Interviewer: The target is the preprotein translocase subunit SecB from Betaproteobacteria.

Target sequence: MNQLHPIQLREILVTSLSIKVLDPKVAQDFVGEIDLVLKLGTSDLVEGDEQLAVGIYAKVSPKLPTEGGEPAFVIEVELNGQFTVDLENFKFEDLNDWSKINAPFLLLPYIREQVYGLSVRAGVKGIIFPLVVQPRKLLKANK

Starting minibinder: FLDNADFIITFLLIKTDDSIYIDKVKVESESKNGDDEDDKEIAEVLKELFEEQLEASKEALENQ

Modelled complex:
């Protein structure tokens, strides 16, 4: 029998893409500190349910000093990954950790691509944040 | 479910004329159902994984 990982990414749903450029000249030549804020969420897990959703929201903007001010640009991305789980070959009790640790590393490259594409469209010198997507925690297959 | 995110990860990026790299990472857990202890442990694992990747990235840049 062919052996596939019991958890498979089936669909990526981009639910929001936003770029706002408040100061194009500053944004175009920007150098300095940038905040990348990620918010991660997972669907509620129900035993016997073979579906899992993991969502990521990302916000990229210049880091502002403590004084008030508006960033020259703001990039926001929201997407979720829809996974199937073969519970005969993956223990349900391991799914919470997998969804919170492993699944985000599988989805971050898609966030990176959206951020890059939006930055290019906005005339900001392309923003490709570096990521190495090789988590140390083993992905498990149960029999 | 993103209305009640499990984790907030903040990367501080440094953009120069010719590169962009990660300087720092912070991971915060936001429990939505009172699972604070488990989520805090997971947040520490995530932080360690991201810090390890961040340090490898910085070493690669310094060796160029």
């Amino acid at each position: 029998m062919n052996q596939l990982h019991p958890i498979q990414l089936r669909e990526i749903l981009v639910t929001s893409l936003s770029i706002k450029v408040l100061d194009p000249k500053v944004a175009q030549d920007f150098v300095g500190e940038i905040d990348l804020v990620l918010k991660l969420g997972t669907s509620d897990l129900v035993e016997g349910d073979e579906q899992l959703a993991v969502g990521i929201y990302a916000k990229v903007s210049p880091k502002l000093p403590t004084e008030g001010g508006e960033p020259a640009f703001v990039i926001e991305v929201e997407l979720n990954g829809q996974f199937t789980v073969d519970l005969e070959n993956f223990k349900f009790e391991d799914l919470n950790d997998w969804s919170k640790i492993n699944a985000p590393f599988l989805l971050l490259p898609y966030i990176r691509e959206q951020v890059y594409g939006l930055s290019v469209r906005a005339g900001v010198k392309g923003i490709i944040f570096p990521l190495v997507v090789q988590p140390r925690k083993l992905l498990k297959a149960n029999k | 479910f993103l209305d009640n995110a499990d984790f907030i990860i903040t990367f501080l990026l440094i953009k120069t004329d010719d590169s962009i790299y990660i300087d720092k990472v912070k991971v915060e857990s936001e429990s939505k159902n009172g699972d604070d202890e488990d989520d805090k442990e997971i947040a520490e694992v995530l932080k360690e994984l991201f810090e390890e990747q961040l340090e490898a990235s910085k070493e690669a840049l310094e060796n160029q």

Designer: Every structure and every effect on binding here is a computed prediction, not a measurement.

Interviewer: Take F7M/K15Y/Y21D. On the binder's strands, Phe7 lies against target Leu40 and Lys100, Lys15 hydrogen-bonds to the backbone of target Phe30, and Tyr21 grazes target Pro130. Would this variant outcompete the starting parent?

Designer: No, it is predicted to lose badly. Met7 keeps its partners, Tyr15 hydrogen-bonds to target Gly126 instead, and Asp21 makes no lasting contact. Binder Leu13 also leaves target Leu36. No single mutation can be blamed.

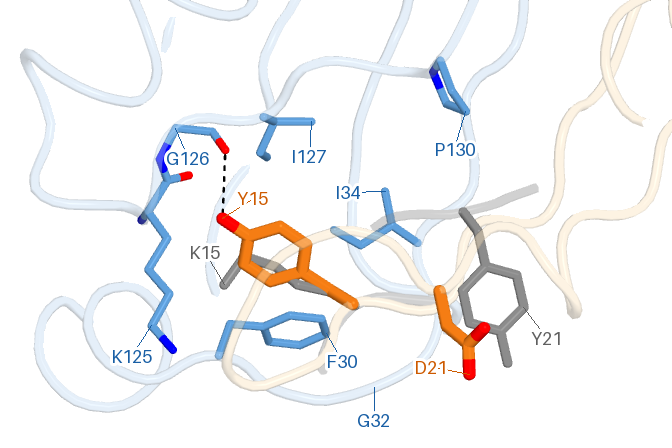
K15Y and Y21D near target Phe30, Gly126 and Pro130, with old side chains gray, new ones orange and target residues blue. Throughout, dashed lines are the polar contacts of just the one model drawn; the text counts only contacts that most of the models share.

Interviewer: Suppose we introduce F7L/D39E/V45Q. On the binder's helix, Asp39 forms a salt bridge with target Lys100, and Val45 meets target Ile101. What happens to binding?

Designer: Probably little change. Leu7 keeps the phenylalanine's contacts, while Glu39 and Gln45 only brush their partners. Binder Asp6 takes over the salt bridge to target Lys100, which may compensate.

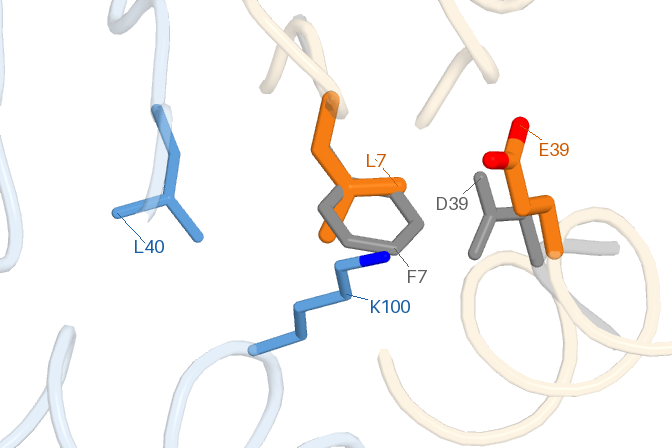
F7L and D39E beside target Leu40 and Lys100.

Interviewer: I only have budget for improvements. Does F11L qualify? Phe11, on the binder's first strand, contacts target Leu36 and Leu38.

Designer: It qualifies: predicted binding goes up, and this becomes the parent. Leu11 keeps the backbone pairing and packing with target Leu36. Binder Phe50 now reaches target Leu38, while binder Gln53 and Ser57 meet target Phe105 and Pro130. The smaller side chain seems to let the helix settle closer.

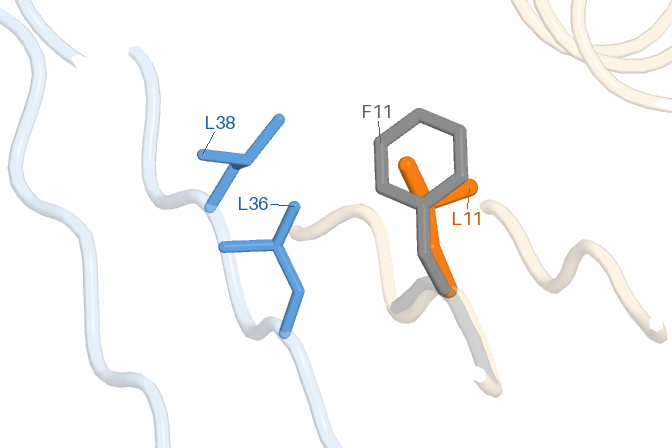
F11L beside target Leu36 and Leu38.

Interviewer: Would K15M tighten or loosen the grip? Besides its bond to target Phe30, binder Lys15 now rests against target Ile34 and Ile127.

Designer: Neither, by prediction, so the parent stays. Met15 loses that bond but keeps the packing and adds target Lys125, whose contact with binder Thr16 is a new hydrogen bond. The changes may cancel.

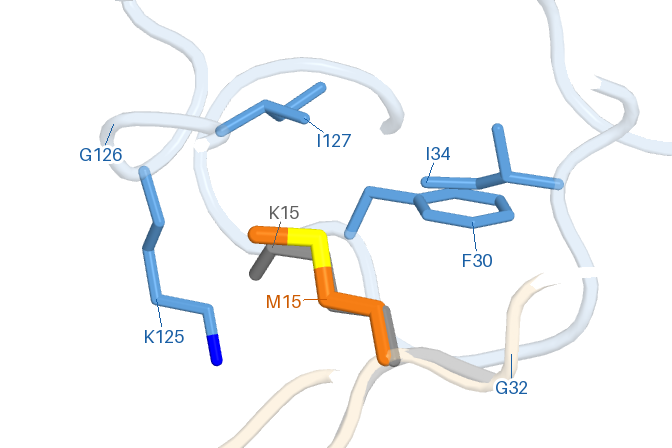
K15M among target Phe30, Ile34, Lys125 and Ile127.

Interviewer: Binder Ile9 pairs its backbone with target Leu38 and leans on target Leu40. Does I9F disrupt the association?

Designer: Yes, the modelled association weakens. Phe9 keeps the same partners, so the contacts don't explain it. Perhaps the ring fits less well than isoleucine, whose branched shape suits a strand.

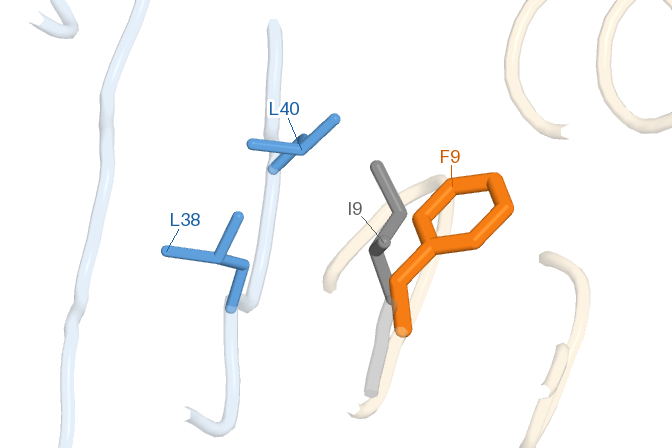
I9F beside target Leu38 and Leu40.

Interviewer: Leu49, on the binder's helix, nestles against target Phe105, Lys137 and Leu138. Would L49D outcompete the parent?

Designer: No, it is expected to lose by a wide margin. Asp49 touches only target Pro135, and binder Phe50 loses target Leu38 and Leu108. A short, charged side chain probably cannot cover this greasy patch, and is costly to shield from water.

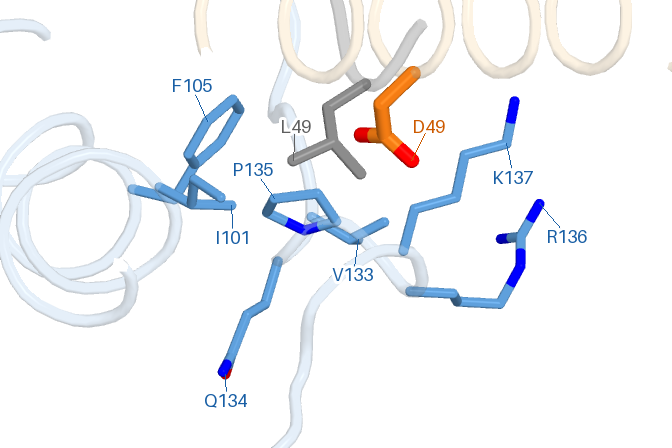
L49D near target Phe105, Pro135 and Lys137.

Interviewer: Suppose we make L2Y. Leu2, in the binder's opening loop, touches target Lys39, Gly55, Ile56 and Tyr57. What happens?

Designer: Predicted binding hardly moves. Tyr2 trades target Lys39 for Glu78 and hydrogen-bonds to the backbone of target Ile56 and Leu79. Those bonds may merely replace bonds to water.

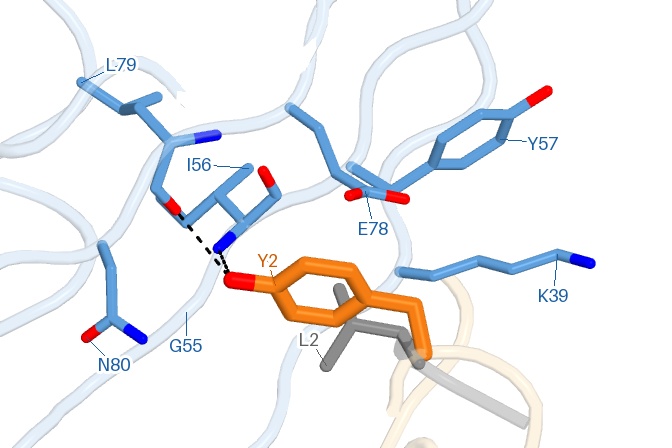
L2Y near target Ile56, Tyr57, Glu78 and Leu79.

Interviewer: Does L2P/K15M/D38R earn a place in my budget? Binder Leu2 and Lys15 sit as before, and Asp38, on the helix, has no lasting target contact.

Designer: It does: computed binding improves, giving a new parent. Pro2 contacts target Lys39 and Tyr57, binder Phe1 gains target Leu40 and Ile56, and Arg38 forms a salt bridge with target Asp97. K15M was neutral alone, which points toward the rearranged loop or the new charge pair, though I cannot separate them.

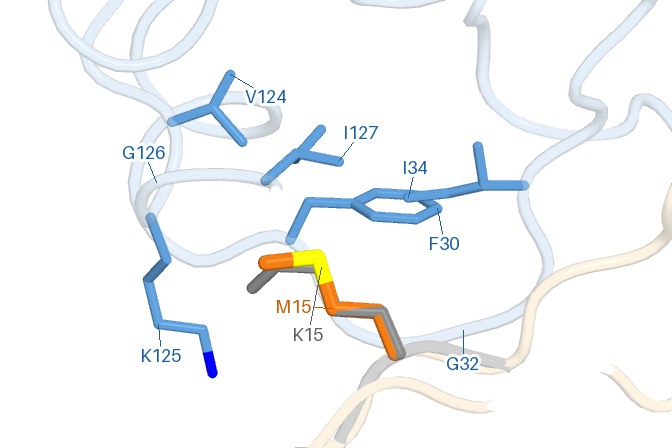
K15M near target Ile34, Lys125 and Ile127.

Interviewer: Would V45I/L49M/Q53I tighten or loosen the grip? Along the binder's helix, Val45 touches target Ile101, Leu49 covers the patch around target Phe105, and Gln53 hydrogen-bonds to the backbone of target Val132.

Designer: Likely neither, and the parent stays. Ile45 keeps its partner, Met49 adds target Ile101, and Ile53 swaps the hydrogen bond for packing on target Phe105 and Pro130. The surface stays covered by nonpolar groups, apparently no better than before.

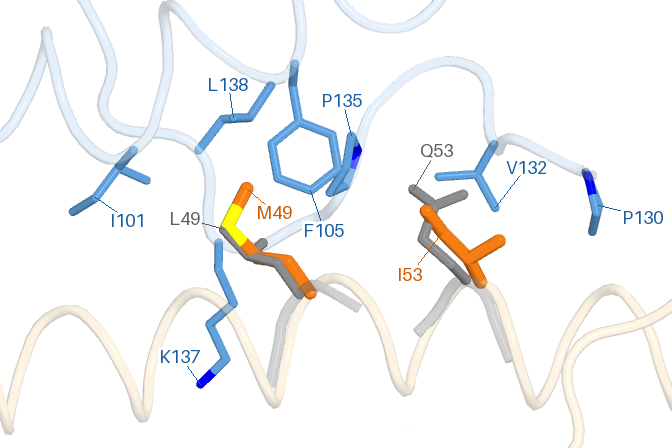
L49M and Q53I near target Ile101, Phe105, Pro130 and Val132.

Interviewer: Does L11K/Y21V/E52Y disrupt the association? Binder Leu11 sits on target Leu36, binder Tyr21 skims target Pro130, and binder Glu52 hydrogen-bonds to the backbone of target Arg136 and Lys137.

Designer: Yes, severely in the prediction. No reliable bound arrangement emerges, so I cannot describe new contacts. A lysine in the nonpolar site at position 11 is a plausible culprit, but the other mutations may contribute.

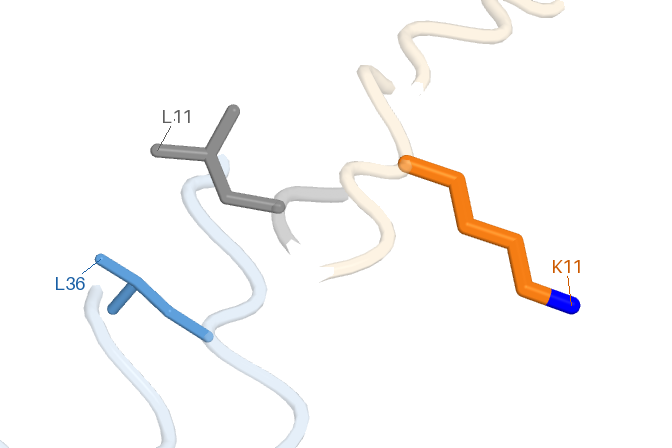
L11K beside target Leu36, with the variant laid onto the parent's pose.

Interviewer: Would D3N/V45I/L49M outcompete the parent? Asp3, in the binder's loop, has no steady partner, while binder Val45 and Leu49 face target Ile101 and Phe105.

Designer: No, it would plausibly lose. Asn3 stays free, Ile45 and Met49 pack as they did last time, and binder Phe1 loses target Leu40. That helix pair was tolerated alongside Q53I, so either D3N costs something or Ile53 was compensating.

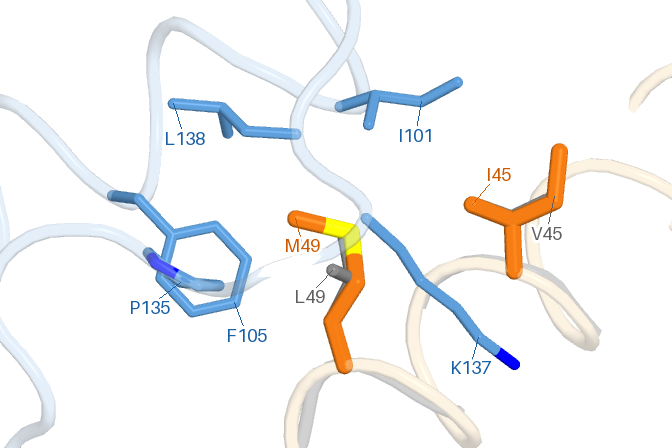
L49M and V45I near target Ile101, Phe105 and Leu138.

Interviewer: Suppose we introduce P2I/D17E/E52D. Binder Pro2 touches target Lys39 and Tyr57, binder Asp17 bonds through its backbone to target Lys125, and binder Glu52 holds the target backbone at Arg136 and Lys137. What follows?

Designer: Binding would probably weaken. Ile2 shifts toward target Gly55 and Glu78, and binder Phe1 loses target Leu40 and Ile56. Glu17 keeps its bond, while the shorter Asp52 exchanges its backbone bonds for a salt bridge with target Lys137. Either the loop or the helix change could be responsible.

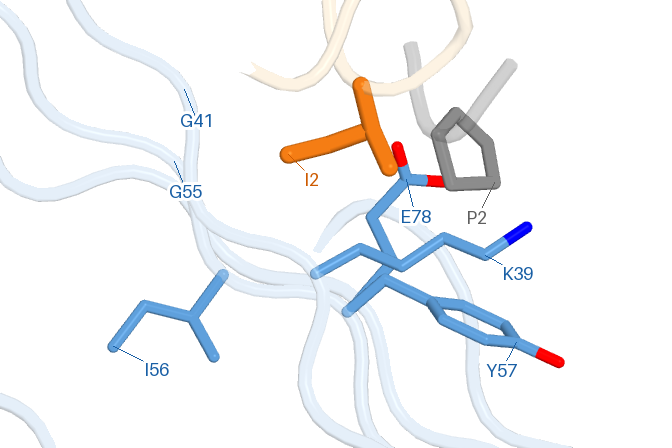
P2I near target Lys39, Gly55, Tyr57 and Glu78.

Interviewer: Is Q53I alone worth my budget? Binder Gln53 lies against target Leu131 and hydrogen-bonds to target Val132.

Designer: No, predicted binding is flat. Ile53 gives up the bond but keeps the packing and adds target Pro130, seemingly an even trade.

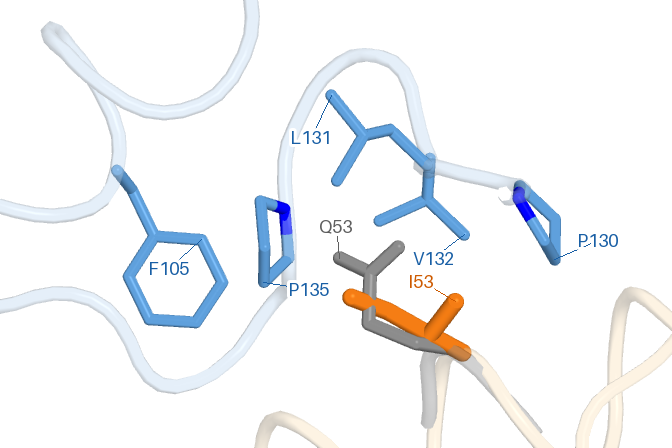
Q53I near target Pro130, Leu131 and Val132.

Interviewer: Leu46, on the binder's helix, only lightly touches target Leu40, Lys100, Ile101 and Phe105. Would L46K tighten or loosen the grip?

Designer: It is predicted to loosen it. Lys46 hydrogen-bonds to the backbone of target Lys100, but brings a positive charge into mostly nonpolar surroundings beside another lysine. Even a lightly touching leucine may be useful filler.

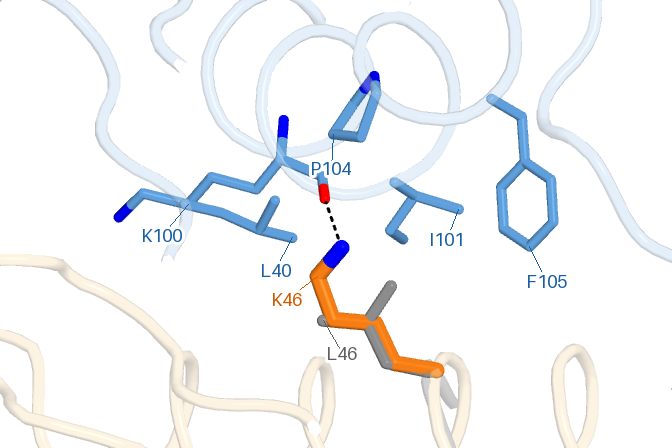
L46K among target Leu40, Lys100, Ile101 and Phe105.

Interviewer: Does I9V/L11A/I20L disrupt the association? Binder Ile9 and Leu11 rest on target Leu40 and Leu36, and Ile20, on the binder's second strand, grazes target Ile127, Ile128 and Pro130.

Designer: Yes, the computed association suffers. Backbone pairing survives, but Val9 packs against target Leu38 instead of Leu40. Ala11 still touches target Leu36, and Leu20 meets target Phe129. The smaller side chains may leave the interface underfilled, though none is tested alone.

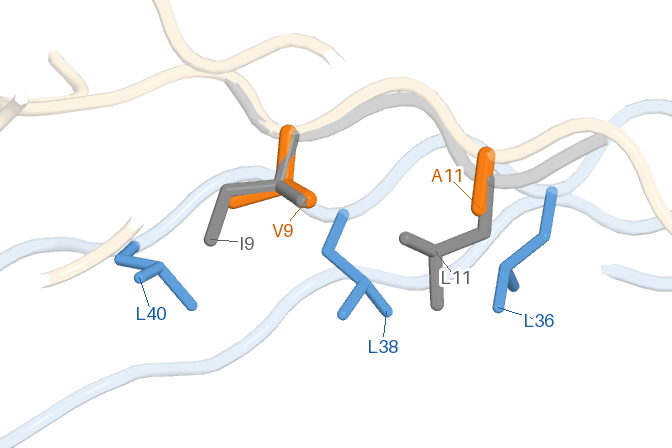
I9V and L11A against target Leu36, Leu38 and Leu40.

Interviewer: Asp6 begins the binder's first strand, pairing with target Leu40 and hydrogen-bonding to both the side chain and backbone of target Thr42. Would D6E outcompete the parent?

Designer: No, it is expected to lose. Glu6 forms a salt bridge with target Lys39 but abandons those bonds, and binder Ala5 and Ile8 lose that lysine. Aspartate's shorter reach seems suited to anchoring the strand's end.

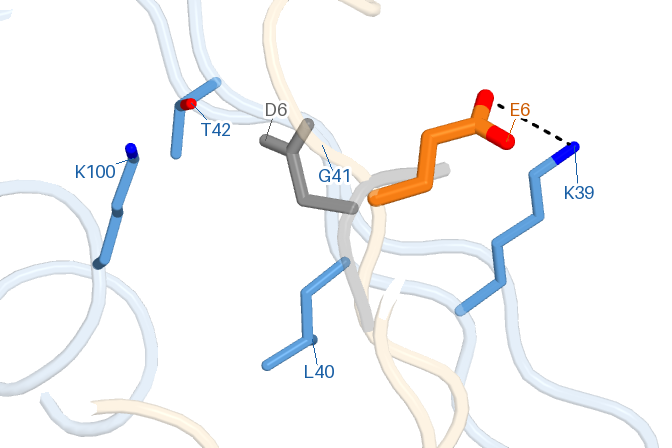
D6E near target Lys39, Leu40 and Thr42.

Interviewer: Suppose L11F restores the original residue where binder Leu11 touches target Leu36. What happens to binding?

Designer: It would probably weaken. Phe11 regains target Leu38, but binder Phe50 loses it and binder Ser57 leaves target Pro130. This mirrors F11L, supporting the idea that the ring crowds out the helix.

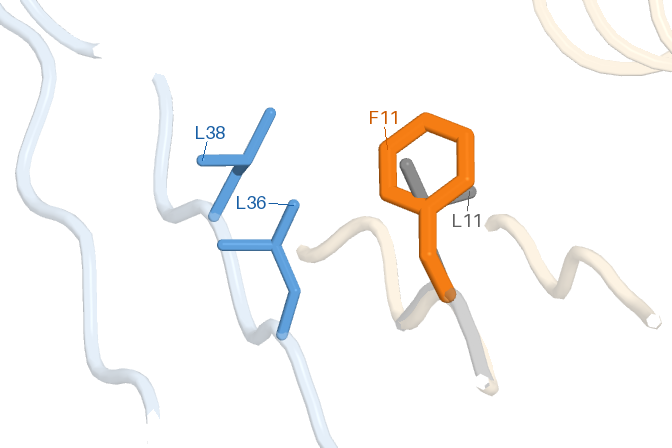
L11F beside target Leu36 and Leu38.

Interviewer: Asp17, in a binder loop, hydrogen-bonds through its backbone to target Lys125. Does D17P qualify for my budget?

Designer: It doesn't; modelled binding is level. Pro17 keeps the bond and adds contact with target Val31. Since the bond uses the backbone, the side chain probably matters little.

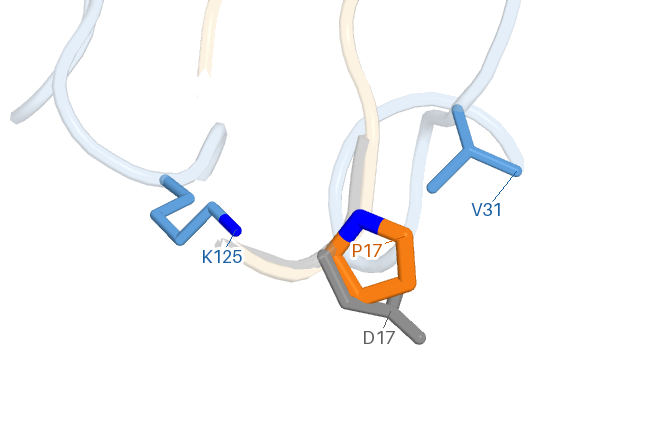
D17P near target Val31 and Lys125.

Interviewer: Which design comes out best?

Designer: The one carrying L2P/F11L/K15M/D38R. It is predicted to bind far better than the start, with a confidently modelled interface.

Its sequence: FPDNADFIITLLLIMTDDSIYIDKVKVESESKNGDDERDKEIAEVLKELFEEQLEASKEALENQ

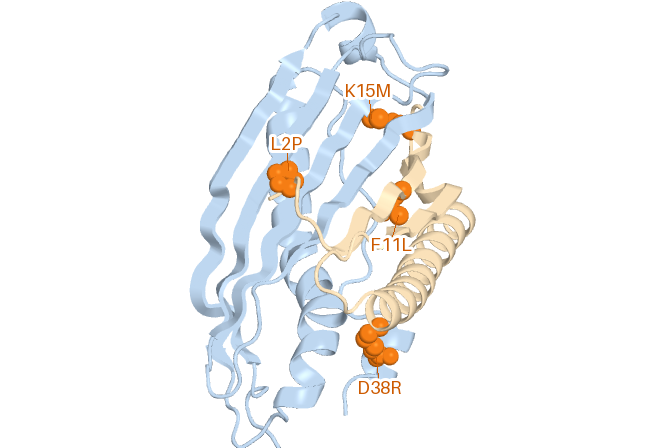
The whole final complex, with the target pale blue, the binder pale orange and side chains that differ from the start as orange spheres.

Interviewer: What does this target want from a binder?

Designer: The predictions favor a strand paired along target Gly32 to Leu40, with a helix covering the nonpolar surface around target Ile101 and Phe105. On the binder's strand, they favor a short aspartate at 6, isoleucine at 9 and a medium nonpolar residue at 11, where leucine appears to leave room for Phe50. On its helix, they favor nonpolar residues at 46 and 49. The best design also has Pro2, Arg38 paired with target Asp97, and Glu52 reaching the target backbone, though their individual worth is unresolved. Binder positions 15, 17 and 53 tolerate the single substitutions tried.

The predictions argue against charges at binder positions 46 and 49, phenylalanine at 9 or 11, and lengthening Asp6. A new hydrogen bond or salt bridge need not repay the packing or anchoring it displaces.